# Mutating a minibinder against a Pseudomonas enoyl-ACP reductase-like protein

The target is an enoyl-ACP reductase-like protein from Pseudomonas, possibly a single domain of it: MGRARQPCISCHGFWHELVSQHINVNVIAPGRFPSKMTQHIGNDEQAFAEDTALIPMKRWGREEEMAALAISLASTAGAYMIGNIIPLDGGFSL

The starting binder is an 88-residue minibinder: PSMVERMRRLVEWILEELGSPPRSIIFYVPKPDPDDPDDFELDGIAIDRDGNVHVEVDPEGYGGTPYSEEDGREDVKRLANAIRRRLQ

This is the structural model for those sequences.
Amino acid sequence: MGRARQPCISCHGFWHELVSQHINVNVIAPGRFPSKMTQHIGNDEQAFAEDTALIPMKRWGREEEMAALAISLASTAGAYMIGNIIPLDGGFSL
Amino acid sequence: PSMVERMRRLVEWILEELGSPPRSIIFYVPKPDPDDPDDFELDGIAIDRDGNVHVEVDPEGYGGTPYSEEDGREDVKRLANAIRRRLQ
């Protein structure tokens, strides 16, 4: 088994094209964060309590956590990462 | 269209807008609706070689009235600003 194992056969050509242009592309799959998308949940005490109960970490994520991950992906820490889909969801997808 | 096709289109827009390849593109893909797994937003954040942050929103992911393309653009701009502040 070599280190060249592909993460997703259907996606291989797209990622390979981006590598040739030296562009590191990764995907963040977020869970719940404060935003325009979620403000109706965050503004409703009952809905918020029900929503957070579904998350293993029992809280929403913070904007600073997402920003730090994005920066890491674009920094030396992420320089050898391409084509990853990275959940940032407090364990919701487990 | 598949996520890869939508990503390719958005990359093309970002490259056209920037005129040169960025260092990194991070796609922001909220979890799909479990009742409609094809209904998702796809936003791109590009960080160029000078450290400037650029955003682009795929309008195809916005069709519902409560969450518009304008709302999505505001959300991704907030994230881009948070990234800019942290890079400084």

Every structure and outcome here comes from computation, and none from a laboratory measurement.

## The site

The binder's first strand pairs with the target strand running from N24 to P30, making backbone hydrogen bonds to target N24, N26 and I28. On one side, binder helix 1 rests against target F14 and W15. On the other, helix 2 covers the target helix from E63 to A74 and reaches the loop carrying target S35, K36 and M37.

Each step mutates the current lead, the best design so far, and is compared with it. The starting binder is the first lead.

## Step 1: P21S and D75N

The predicted effect is negative. Binder P21, in a loop, lies against target I23, which serine only grazes. D75, in helix 2, contacts target S35 and K36 and hydrogen-bonds to the backbone of target K36 and M37. Uncharged asparagine loses those bonds, and the salt bridge to target K36 shifts from binder E74 to D71. Either mutation could be responsible, and neither is kept.

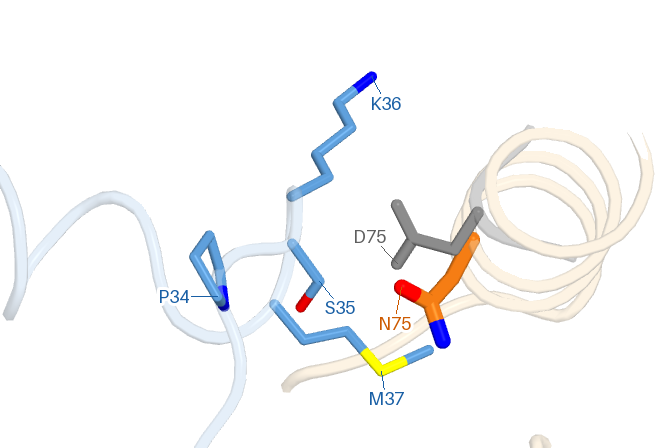
D75N beside target P34, S35, K36 and M37, with the old side chain gray, the new one orange and target residues blue. In every panel, a dashed line is a polar contact in that particular model; a bond that most other predictions lack is treated as absent in the text.

## Step 2: D71Y and I83F

This pair has a strongly negative predicted effect. In helix 2, D71 touches target K36, while tyrosine finds no stable partner. I83 fits against target A67, A70 and I71; the bulkier phenylalanine loses A67. Binder P30 and Y67 also let go of the target loop, suggesting a wider disturbance. The lead stays as it is.

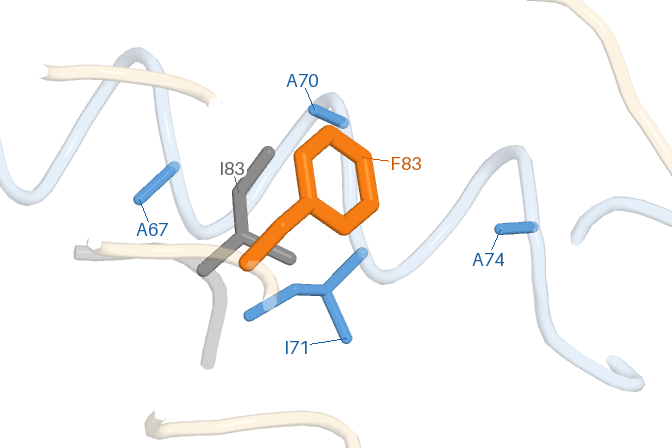
I83F with target A67, A70, I71 and A74.

## Step 3: V29A and D75W

The prediction is negative. Alanine keeps the binder strand's backbone bond to target I28 but loses valine's contact with target V27. W75 reaches target F33, S35 and M66, at the cost of aspartate's hydrogen bonds, and the salt bridge from binder E74 to target K36 disappears. Both mutations are dropped.

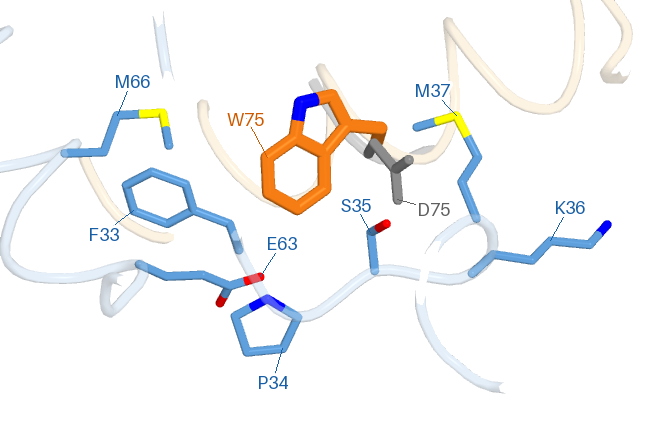
D75W among target F33, S35, K36, M37 and M66.

## Step 4: I26L and Y28I

The predicted effect is neutral. On the binder's pairing strand, leucine at 26 keeps target I28 and exchanges target L73 for N26, V27 and A70. Isoleucine at 28 keeps target P30 and trades target M66 for I28. Both positions remain hydrophobic, which may be why the rearrangement is tolerated. The lead is unchanged.

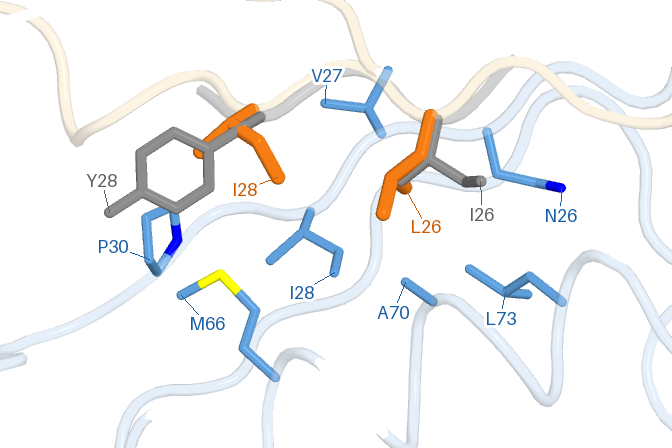
I26L and Y28I facing target N26, V27, I28, P30, M66, A70 and L73.

## Step 5: S24A and Y28R

Here the predicted effect is positive. Binder S24, early in the pairing strand, hydrogen-bonds to the backbone of target N24 and touches target A74. Alanine gives up the bond and sits against both residues. R28 keeps tyrosine's contact with target M66, plausibly through its long aliphatic stem, but loses target P30. Binder D75 also loses its bond to target M37.

These contacts do not readily explain the gain, and neither mutation can be credited alone. Both enter the current lead.

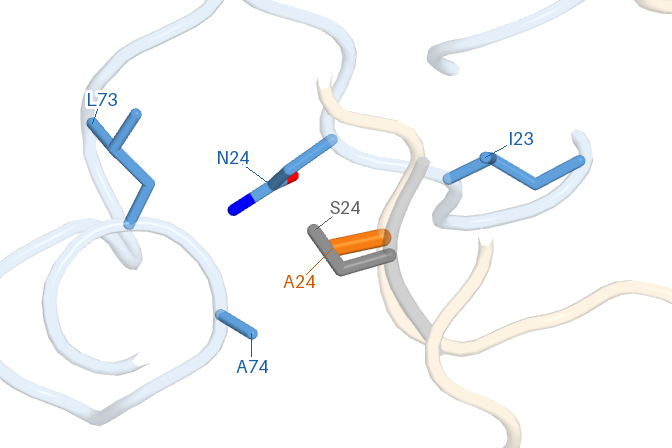
S24A near target I23, N24, L73 and A74.

## Step 6: M7N and Y67F

The result is a large negative predicted effect. M7, in helix 1, lies on target F14 and W15, where the shorter, polar asparagine makes no lasting contact. In a binder loop, F67 retains target M37 but loses tyrosine's contact with target K36. Placing a polar group beside aromatic rings may be costly, though the two mutations cannot be separated. Neither is kept.

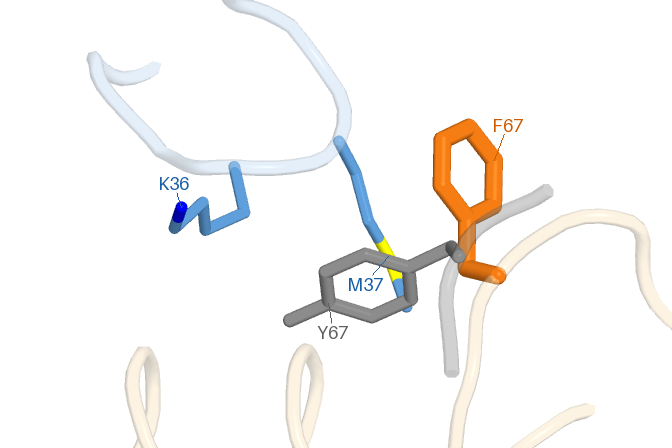
Y67F next to target K36 and M37.

## Step 7: I26G and A82N

The predicted effect is strongly negative. Binder I26 fills the space among target I28, A70 and L73. Glycine leaves it empty and makes the strand more flexible, and the backbone bond from binder R23 to target N24 is lost. In helix 2, N82 touches target A67 where alanine touched E63. The missing hydrophobic side chain is a likely cause, and the pair is discarded.

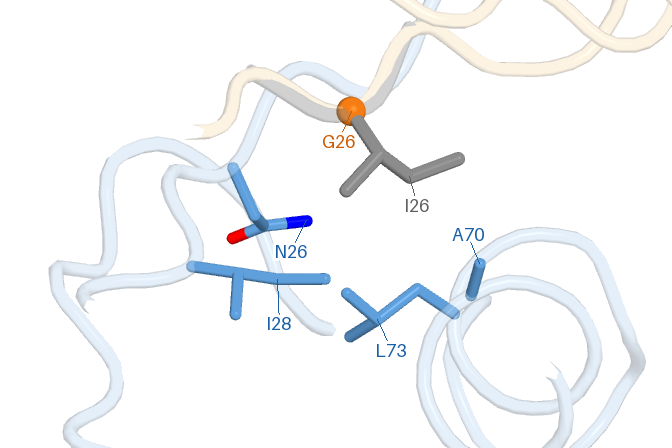
I26G with target N26, I28, A70 and L73.

## Step 8: E74D

This mutation is neutral in the prediction. Aspartate is one carbon shorter than glutamate, yet it still forms the salt bridge from helix 2 to target K36. Either acid seems to serve, and the lead keeps E74.

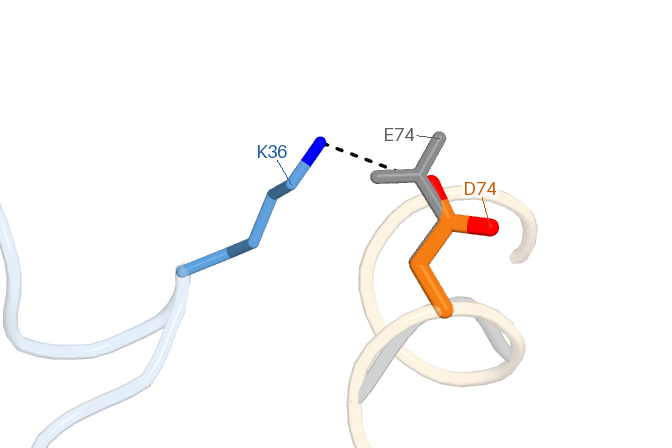
E74D and target K36.

## Step 9: D75W

On its own, this mutation has a negative predicted effect. Tryptophan touches target S35 and M37 but loses the hydrogen bond to the target K36 backbone. The salt bridge from binder E74 to that lysine also goes, as it does in steps 1 and 3. Aspartate probably helps position the target loop in a way that extra bulk cannot replace. D75 stays.

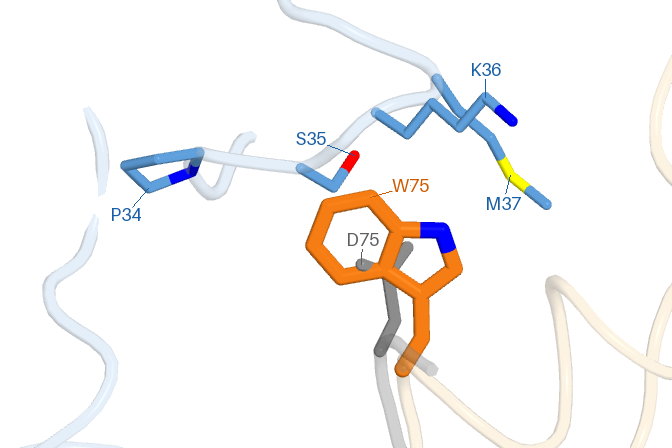
D75W against target P34, S35, K36 and M37.

## Step 10: I26Q

The predicted effect is negative and large. Isoleucine contacts target I28, A70 and L73, but with glutamine the binder has no reliable placement, so no new contacts can be read. A polar amide is presumably ill suited to this hydrophobic patch, consistent with the tolerance of leucine in step 4. The lead retains I26.

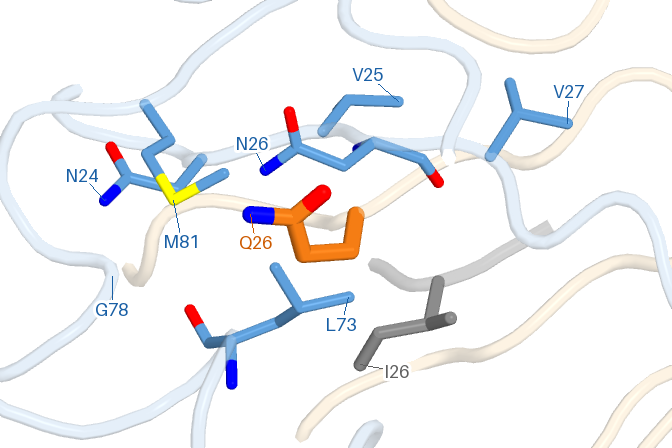
I26Q, overlaid on the current lead's pose, with target N24, V25, N26, V27 and L73.

## Step 11: P30F

The predicted effect of this single change is positive. At the end of the binder's pairing strand, proline only brushes target P30. Phenylalanine settles against both target P30 and M37, and binder R28 gains contact with target P30 too. The ring probably covers nonpolar surface that proline leaves exposed. F30 joins A24 and R28 in the current lead.

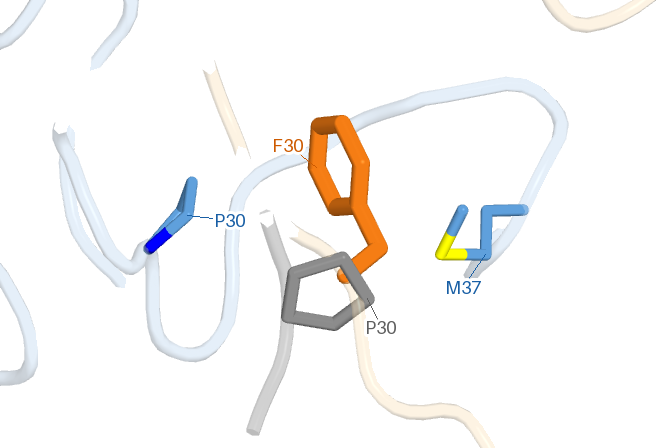
P30F beside target P30 and M37.

## Step 12: R23K and L79F

Together these are predicted to be neutral. K23 preserves arginine's backbone bond to target N24 and its contact with target A74. In helix 2, F79 keeps target M66 and swaps target A67 for A70, while binder R28 loses M66. Small gains along the strand may offset that loss. Neither mutation is adopted.

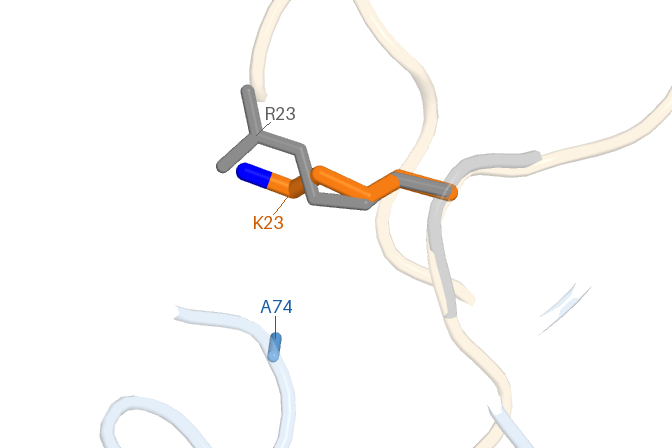
R23K near target A74.

## Step 13: F27M

The prediction shows little change. Methionine keeps the binder strand's backbone bonds to target N26 and I28 and its contact with target V27. It loses target V25, which binder I25 picks up. Binder M7 moves from target F14 and W15 to V27, so losing those aromatic contacts need not explain step 6. The lead keeps F27.

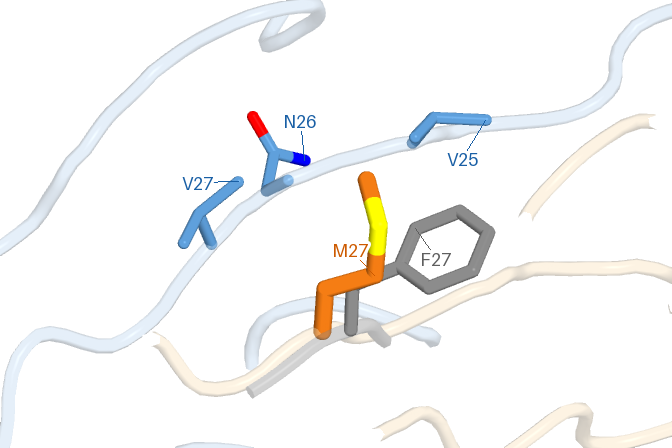
F27M over target V25, N26 and V27.

## Step 14: L15Y and I47G

A strongly negative effect is predicted. L15, in helix 1, lightly touches target Q21 and I23, and I47, in the binder's second strand, rests on target A74. The variant cannot be placed on the target with confidence. Tyrosine might crowd the site, or glycine might loosen the binder's own sheet. Both are dropped.

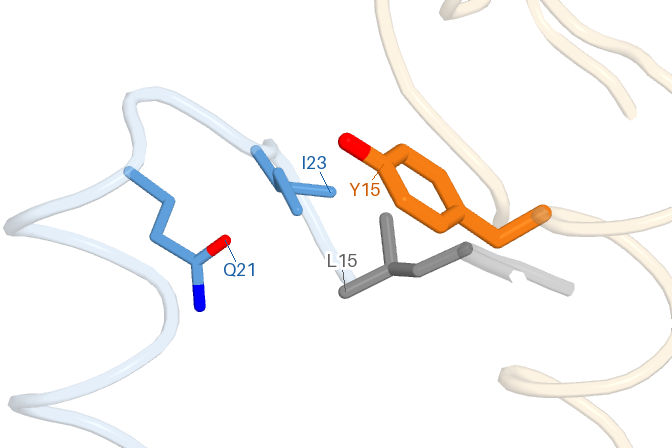
L15Y, superimposed on the current lead's pose, with target Q21 and I23.

## Step 15: R8K

The predicted effect is neutral. In helix 1, R8 lies on target F14 and forms a salt bridge with target E17. Lysine keeps only the F14 contact, suggesting that the bridge contributes little. The lead is unchanged.

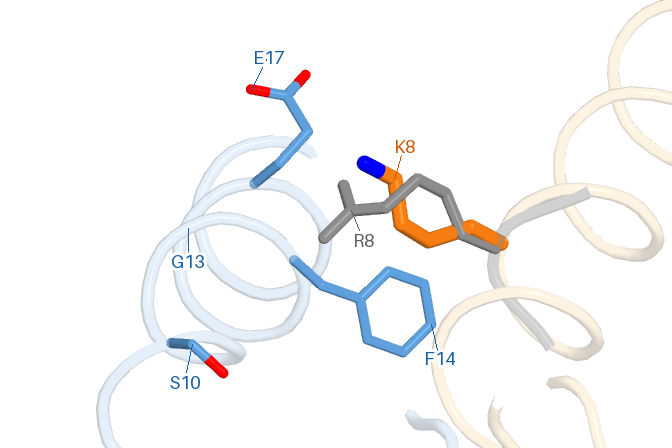
R8K with target S10, G13, F14 and E17.

## Step 16: Y67V and R78H

This pair also comes out neutral in the prediction. V67 holds target M37 and loses target K36, so that loss alone seems unlikely to explain step 6. In helix 2, H78 replaces arginine's salt bridge to target E63 with a hydrogen bond, and binder R85 loses its bridge to the same residue. The lead keeps Y67 and R78.

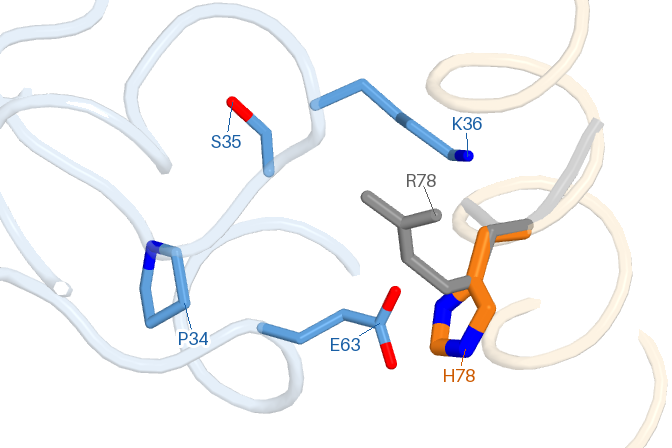
R78H near target P34, S35, K36 and E63.

## Step 17: P22W and R85H

The predicted effect is negative. Binder P22 sits against target I23, but tryptophan only skims target H22 and I23, and binder P21 loses its contact as well. H85 makes no steady contact in place of arginine's bridge to target E63. Since that bridge is expendable in step 16, the disturbed binder loop is the likelier cause, though this is not isolated. Neither mutation is kept.

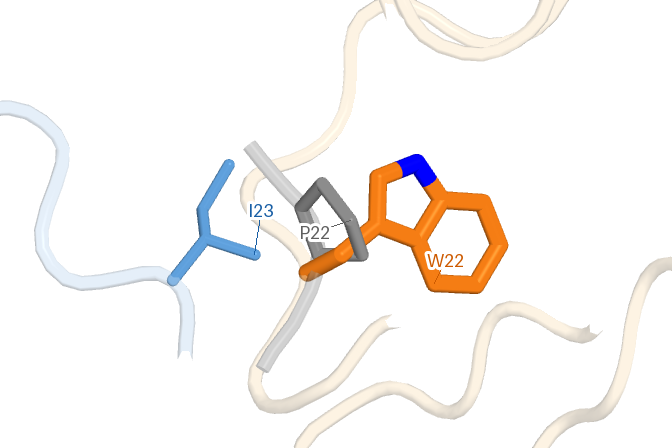
P22W next to target I23.

## Step 18: F27Y and R28P

The prediction is strongly negative. Binder F27 contacts target V25 and V27 and bonds to the backbone of target N26 and I28, while R28 touches target P30 and M66. The variant has no dependable bound arrangement. Proline lacks a backbone NH and may distort the strand, and tyrosine adds a hydroxyl to a hydrophobic region. Both are discarded.

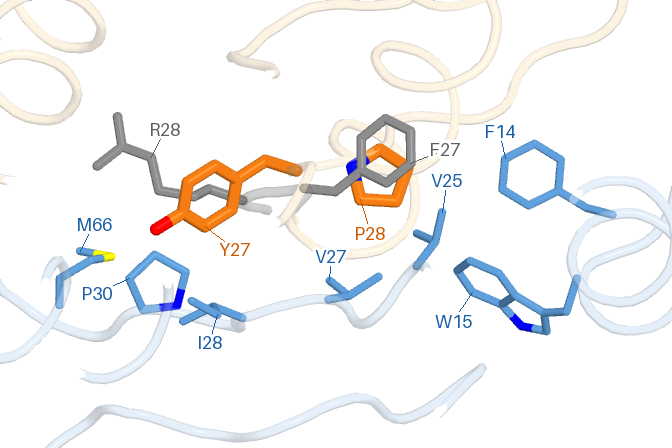
F27Y and R28P with target F14, W15, V25, V27, I28, P30 and M66.

## The final design

The best design carries S24A, Y28R and P30F: PSMVERMRRLVEWILEELGSPPRAIIFRVFKPDPDDPDDFELDGIAIDRDGNVHVEVDPEGYGGTPYSEEDGREDVKRLANAIRRRLQ

Its predicted effect relative to the start is strongly positive, and its interface is modelled with confidence.

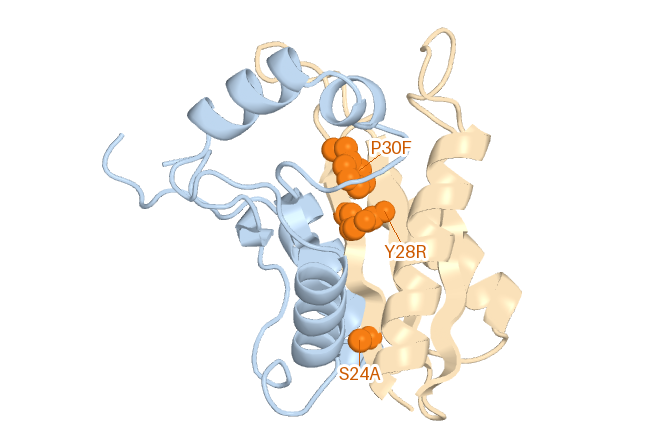
The final complex, with the target pale blue, the binder pale orange and side chains that differ from the start as orange spheres.

## What this target wants from a binder

The predictions favor an intact binder strand paired with target N24, N26 and I28. Binder position 26 needs a hydrophobic side chain such as isoleucine or leucine, position 27 accepts phenylalanine or methionine, and phenylalanine at 30 covers target P30 and M37. A24 and R28 are favored as a pair.

Along helix 2, the predictions favor aspartate at 75 for the target loop backbone, with either acid at 74 facing target K36. Nonpolar L79, I83 and L87 cover the target helix, while helix 1 shields target F14. The salt bridges to target E17 and E63 appear less important.

The clearest changes to avoid are glutamine at binder position 26 and tryptophan at 75. Paired mutations also argue, less certainly, against glycine or proline within the binder's strands, a polar residue at 7, bulky rings at 71 or 83, and replacing the prolines at 21 and 22.